# A nanobody on the helices of a DUF4398 protein

An aspartate stood out from a helix in the middle of this binding site, where a leucine, a tyrosine and an arginine of the starting nanobody all met it. The target was a DUF4398 domain-containing protein from Spongiibacter. Every structure and binding outcome described here was computed, not measured.

Target sequence: MRKLLIFSLFIALMAGCSSTPEEPVPVVNEQAEREQELNEQLQTAIGFANKGHYYVAEDQLKVIANEPRNKTSLRQQALTQLTLLYLNKDNPRANTARATRSLDQLNVLNNGRSGDNTAIFTALGYALEARISLEEAQRKVEESARTQQVLMQEINALQIALDKLRQLSLQ

Starting nanobody: QLQLVESGGGLVQAGGSLRLSCTASGSTGLMGWFRQGPGKEREFVAYIRWDDGRTYYADSVKGRFTISRDNAKNTLYLQMNSLKSEDTAVYYCAASREAFNPLDVWGKGTRVTVSS

Modelled complex:
Amino acid sequence: MRKLLIFSLFIALMAGCSSTPEEPVPVVNEQAEREQELNEQLQTAIGFANKGHYYVAEDQLKVIANEPRNKTSLRQQALTQLTLLYLNKDNPRANTARATRSLDQLNVLNNGRSGDNTAIFTALGYALEARISLEEAQRKVEESARTQQVLMQEINALQIALDKLRQLSLQ
Amino acid sequence: QLQLVESGGGLVQAGGSLRLSCTASGSTGLMGWFRQGPGKEREFVAYIRWDDGRTYYADSVKGRFTISRDNAKNTLYLQMNSLKSEDTAVYYCAASREAFNPLDVWGKGTRVTVSS
């Protein structure tokens, strides 16, 4: 009986000392599951954007992009999609200021690293610059059209005045 | 060739202030400051968009650091106030050559040491 009690205490001490919180739970399984979940969230957000649900897509992309604990590559993908969303003409929240901000964040996150995505980020920059130039050109055309309309009204008024002067000179 | 030259680093006591400068040899789009502390990865500090002056800060420096520019001198500044030991790092100036392209030009860095 005494030997069993000593063995019980020894086993309890051994169990306490042999607790294995550091036994490697395969970090791969837990990280892989989290990475898969985040990738699914990204694809869900892209799906919403493709279906025209722009507000929901924007909110979901921002959550992914603004979480510093997310992998850099995932945040870059979210910022890429967010930049595209702000360049999408069908999106009521699209504008070049929002696109600029998300692209600046993307380029800052890239942190000067060269990689396969540098060409994509550069292409986004060219697209944004082209959109800004197009919007400026459209604004100039609109202003010119308004000026032309005012000038046509003045020409018409002058023609009416000339006709009246012509009538008066016959007197 | 666009070149960036940093200056203003040094040793300062905690709670003190320091101003970094970065002079660009030509036109830039986006300019910013990054830092790399001992044993850490390089991290974003602040940036300024040269055309409209819009600024952004990392949360860790917001309210303590101010980024600004002098267009006439092609010079970027970082005013660092209320310095902490964790601000100890090599500070790098970076810029994009094109208005909206990645940061592709980097300075050599200037060391800031904050002593307790």

Numbering runs sequentially along each chain, not by an antibody scheme. The aspartate was target D104, which formed a salt bridge with binder R49. Farther along, the binder's framework covered target V108 and N111, while binder F100, in CDR3, lay against target T100, G125, L128, E129 and I132. Each trial edited the best design so far, called the working design, and was compared with it.

## The central helix, from target D104 to V108

In trial 1, the binder bearing N101G was predicted to hold the target far less well than the working design. Binder N101 had made a backbone hydrogen bond to target N107, but the variant had no reliable bound position. Glycine can make the same bond, so its flexibility may have unsettled CDR3 in this sequence.

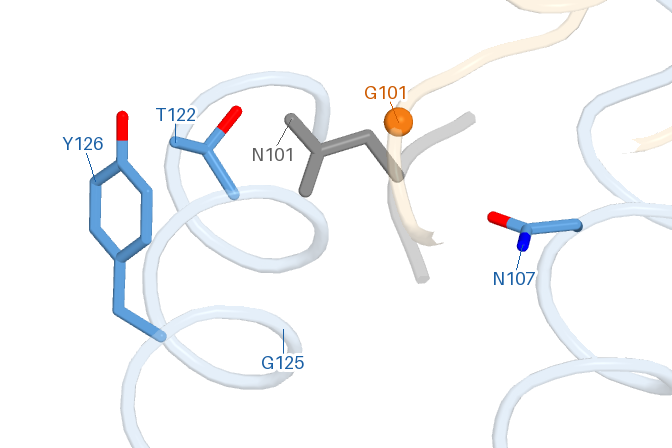
N101G near target N107, T122, G125 and Y126, with the old side chain gray, the new one orange and target residues blue. Throughout, dashed lines are the polar contacts of just the one model drawn; the discussion ignores those that don't recur across predictions.

In trial 2, the Y47R variant greatly underperformed the working design in the prediction. Binder Y47, at the base of CDR2, had rested against target D104 and V108. With arginine the docking became uncertain, perhaps because a long, charged side chain suited the nonpolar valine poorly, despite the nearby aspartate.

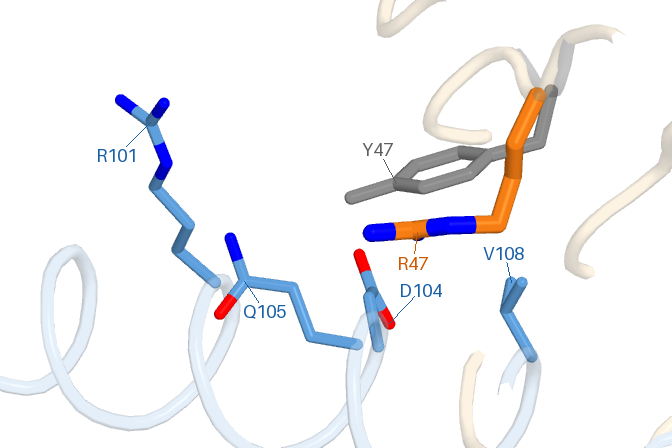
Y47R overlaid on the earlier pose, beside target R101, D104, Q105 and V108.

Following L103H in trial 3, predicted binding was sharply reduced. Binder L103 had made a hydrophobic contact with target V108, and the variant could not be placed with confidence. A rigid, polar ring was probably a poor substitute there.

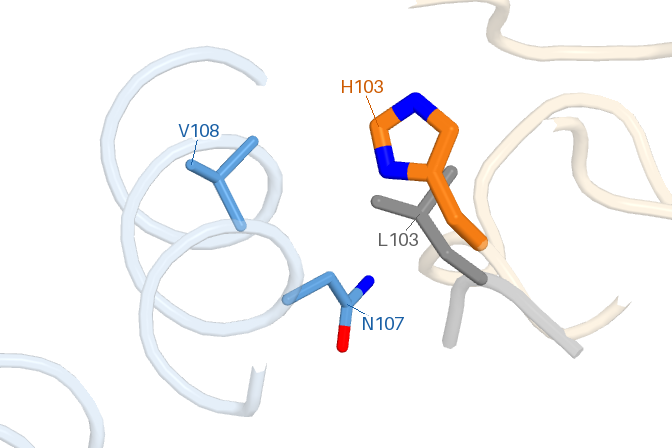
L103H overlaid on the earlier pose, beside target N107 and V108.

By the model's reckoning, the Y47N/P102H variant of trial 4 was a far weaker binder than the working design. It gave up both the ring over target D104 and V108 and the loop-stiffening proline against target N107. No dependable complex emerged, and either edit could have been responsible.

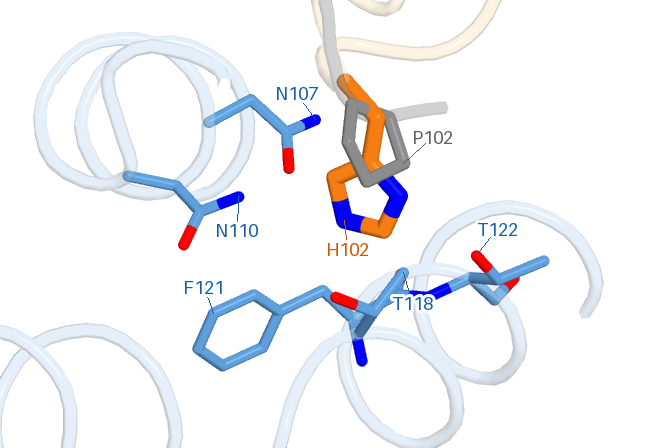
P102H overlaid on the earlier pose, near target N107, F121 and T122.

## CDR2 at the rim

The predicted consequence of R54S, in trial 5, was weakened binding. Binder R54 had only grazed target A97, yet the serine variant had no settled pose. So faint a contact did not explain the loss, and the start remained the working design.

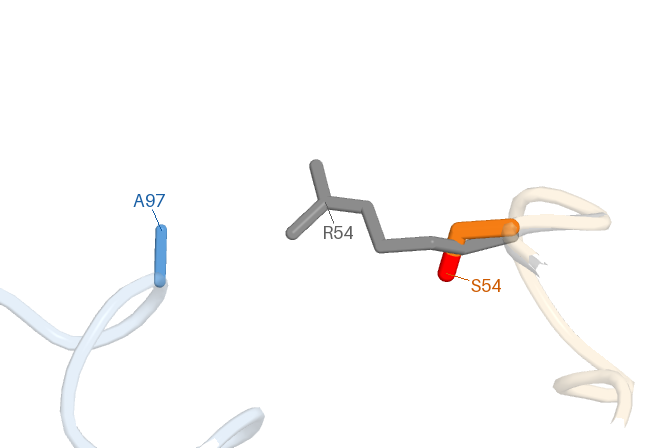
R54S beside target A97.

In trial 6, the binder bearing D51S was expected to stick better than the working design, and the edit was kept. Neither residue touched the target consistently, so the contacts gave no explanation. Removing one of two adjacent negative charges may have helped the loop indirectly.

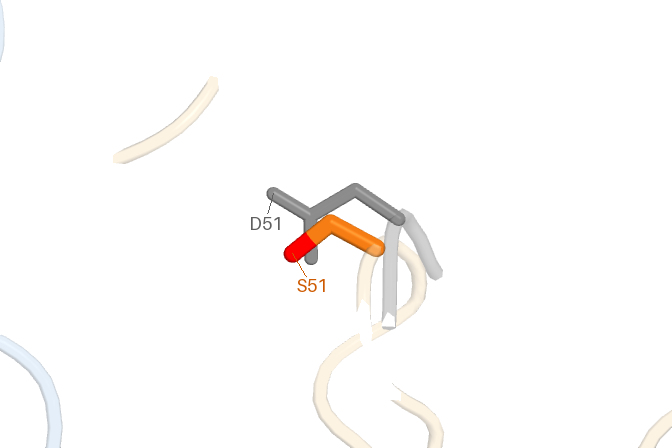
D51S, with no target residue close enough to be drawn.

## CDR3 opposite target N107

In trial 7, the N101Q variant outperformed the working design in the calculation and replaced it. Glutamine, one methylene longer, kept the backbone hydrogen bond to target N107. Around it, binder L103 took over from F100 as another backbone partner of N107 and left target V108, while binder P102 shifted from N107 to target F121. The gain may have come from this reseating of the loop.

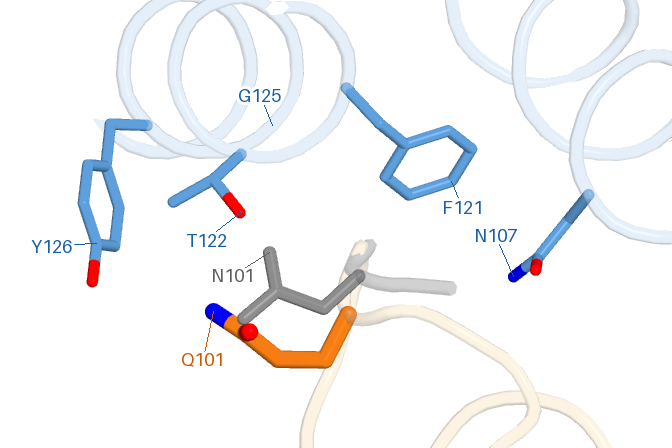
N101Q near target N107, F121, T122 and Y126.

After Q101F in trial 8, computed binding fell steeply, so glutamine stayed. The ring leaned on target T122, and the position lost its backbone bond to target N107. Binder Y56 gained a hydrogen bond to target D104, but binder R42 lost one to target N111 and binder F34 left target V108. The ring's bulk may have shifted the whole nanobody in this background.

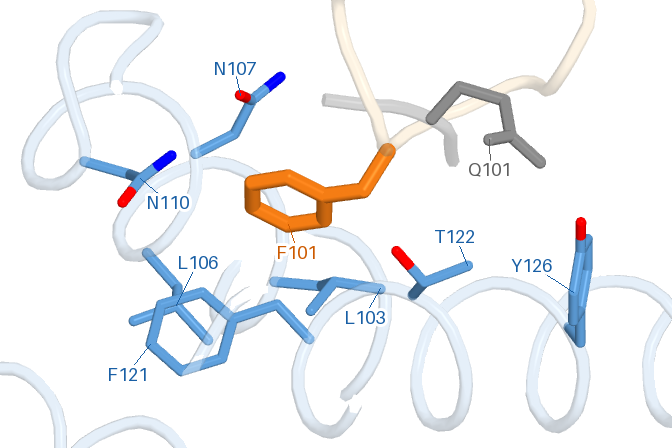
Q101F among target L103, N107, F121, T122 and Y126.

The model rated the Y47A/Q101G variant of trial 9 a stronger binder, and it became the working design. Binder A47 only brushed target V108, while G101 kept the backbone bond to target N107. Binder Y56 now pressed against target D104 and hydrogen-bonded to it, and binder R54 bonded to the backbone of target A97. Binder F34 and P102 lost their contacts with target V108 and F121, respectively.

Removing the tyrosine may have let CDR2 settle closer to the helix, although neither edit was tested alone on this design. Glycine at 101 had been very costly in trial 1, so its effect apparently depended on the rest of the sequence.

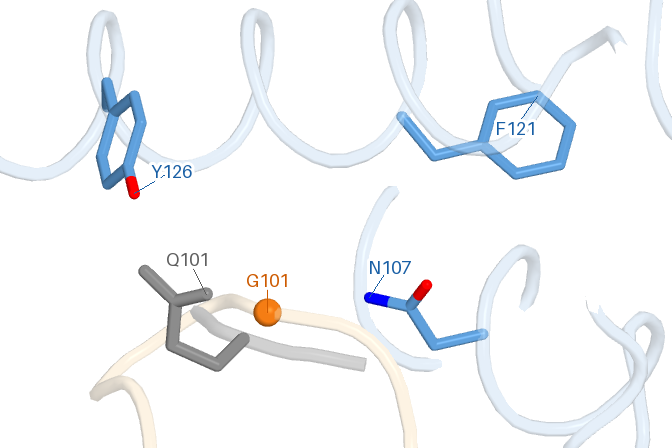
Q101G near target N107, F121 and Y126.

## The loops around target T100 and D104

In trial 10, L30N greatly weakened modelled binding. Binder L30, in CDR1, had sat against target D104, and the variant found no convincing position. Asparagine is close to leucine in size, which suggested that nonpolar packing mattered here even beside a charged residue.

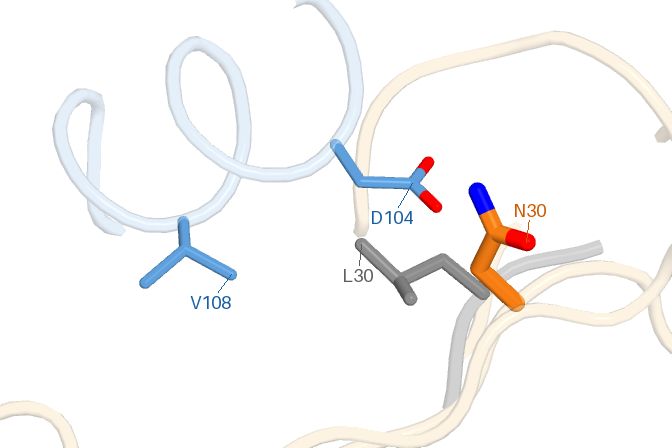
L30N overlaid on the earlier pose, beside target D104 and V108.

In trial 11, the binder bearing R49Q was predicted to stick about as well as the working design. Arginine had touched target T100 and formed the salt bridge with target D104. Glutamine instead lay against D104 and hydrogen-bonded to it, while binder E98 gained a bond to target Y126. These contacts may have offset the loss of the salt bridge and of the bonds from binder R54 to target A97 and binder F100 to target N107. Arginine was retained.

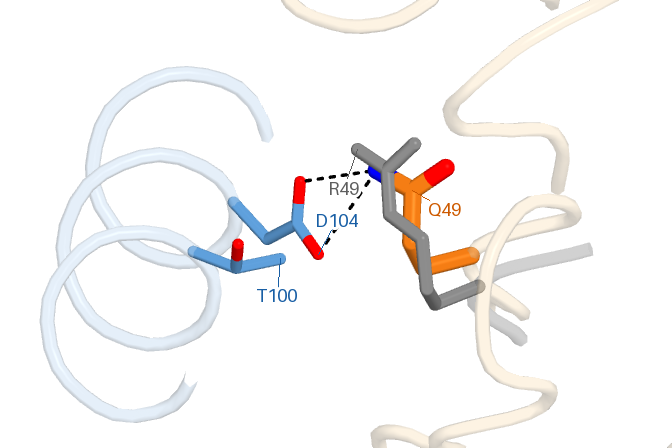
R49Q beside target T100 and D104.

The D52S variant of trial 12 performed like the working design in the model and was not adopted. Neither residue had a stable target contact, and the same bonds from binder R54 and F100 dropped out at no evident cost. Set beside D51S, this suggested that removing negative charge from CDR2 was not helpful in itself.

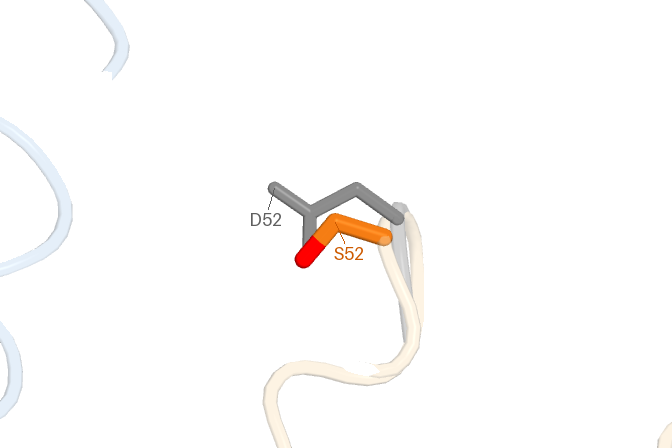
D52S, with no target residue near enough to appear.

Following G101Y in trial 13, predicted binding was essentially unaltered, and glycine stayed. Binder Y101 and P102 both met target T122, while positions 100 and 101 lost their backbone bonds to target N107. The new packing may have compensated. Phenylalanine had also reached T122 and fared far worse, but both the ring and the background differed, including Y47 in place of A47.

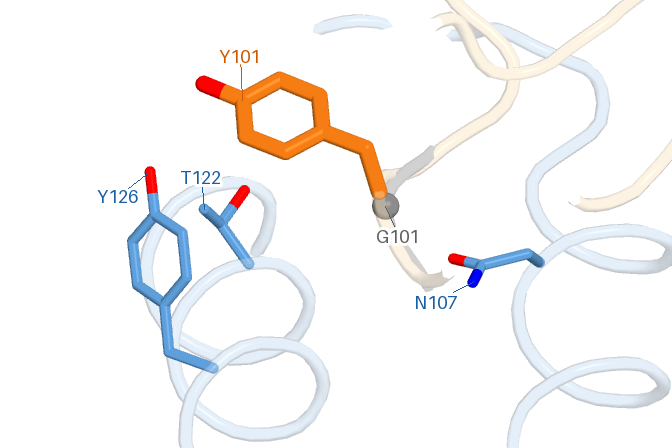
G101Y near target N107, T122 and Y126.

By the model's estimate, the L30K variant of trial 14 was a much weaker binder than the working design. Leucine had touched target D104, so lysine might have offered a salt bridge, but no trustworthy pose resulted. As with asparagine, the loss of hydrophobic packing was a plausible cause.

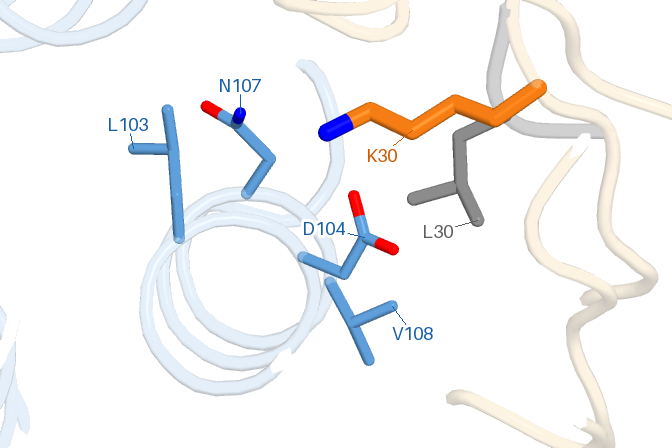
L30K overlaid on the earlier pose, near target L103, D104, N107 and V108.

The computed consequence of F100Y, in trial 15, was preserved binding. Tyrosine covered the same patch of target T100, G125, L128, E129 and I132, though without the backbone bond to target N107. The patch seemed to accept a hydroxyl without rewarding it, and phenylalanine remained.

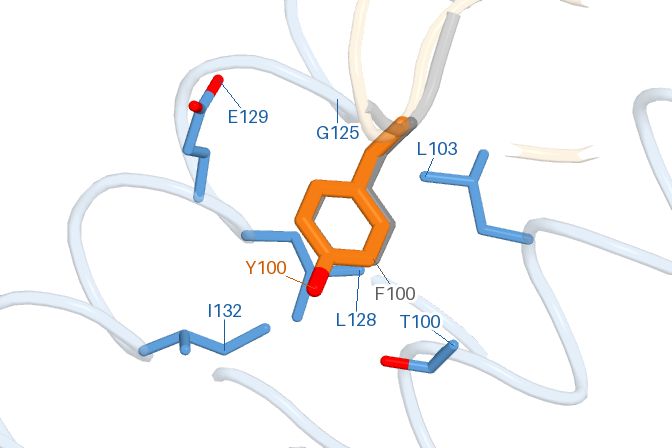
F100Y among target T100, G125, L128, E129 and I132.

In trial 16, the binder bearing R54S was expected to hold about as well as the working design, and the edit was not kept. Binder R54 had bonded to the backbone of target A97 and lain against target R101, whereas serine made no lasting contact. Relief of repulsion between the two arginines may have balanced those losses. That close pairing was absent from the start, where the same edit had hurt.

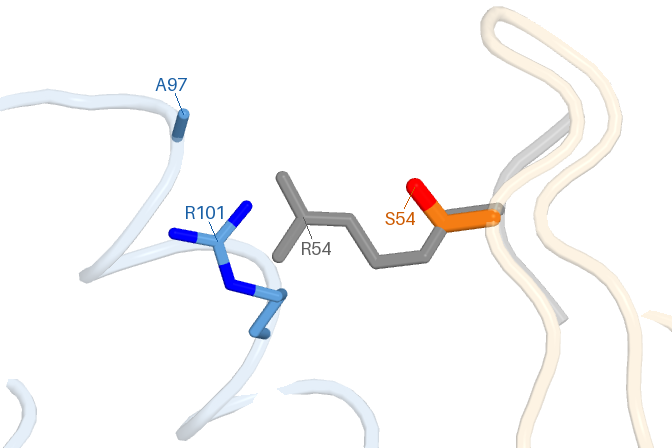
R54S beside target A97 and R101.

## The whole interface

The best design overall came from trial 9. It differed from the start by Y47A/D51S/N101G and was predicted to bind far better, with a confidently modelled interface.

Final nanobody: QLQLVESGGGLVQAGGSLRLSCTASGSTGLMGWFRQGPGKEREFVAAIRWSDGRTYYADSVKGRFTISRDNAKNTLYLQMNSLKSEDTAVYYCAASREAFGPLDVWGKGTRVTVSS

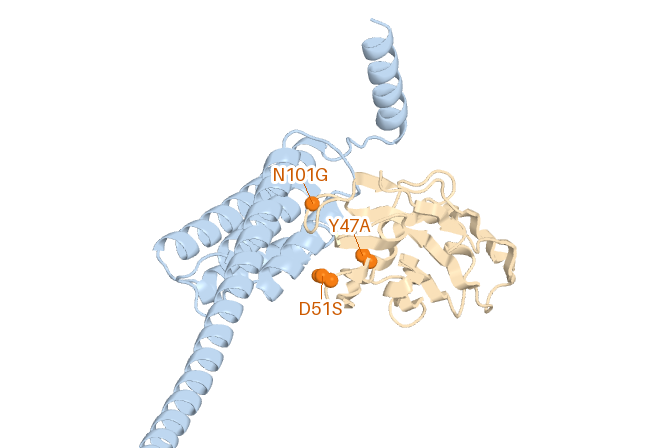
The final complex, with the target pale blue, the binder pale orange and the side chains that differ from the start as orange spheres.

The predictions favored an aromatic ring at binder position 100, either phenylalanine or tyrosine, against the patch around target L128 and I132. At target D104 they favored binder L30 for packing and a hydrogen-bond donor, arginine or glutamine, at 49, with binder Y56 alongside. Binder F44 covered target V108, and binder F34, R42 and W106 held the loop at target N111, although these four and Y56 were never varied.

In the best design, CDR3 met target N107 through backbone hydrogen bonds. Glycine at binder 101 was favored in the company of A47 and S51, while glutamine did best of the residues tried with Y47. Serine was preferred to aspartate at binder 51, and positions 52 and 54 tolerated serine in the final background.

The predictions argued against polar or charged replacements for binder L30 and, in the backgrounds tested, against arginine at 47, histidine at 103, phenylalanine at 101 and the Y47N/P102H pair. Around the exposed aspartate, they favored packing and hydrogen bonds over additional positive charge.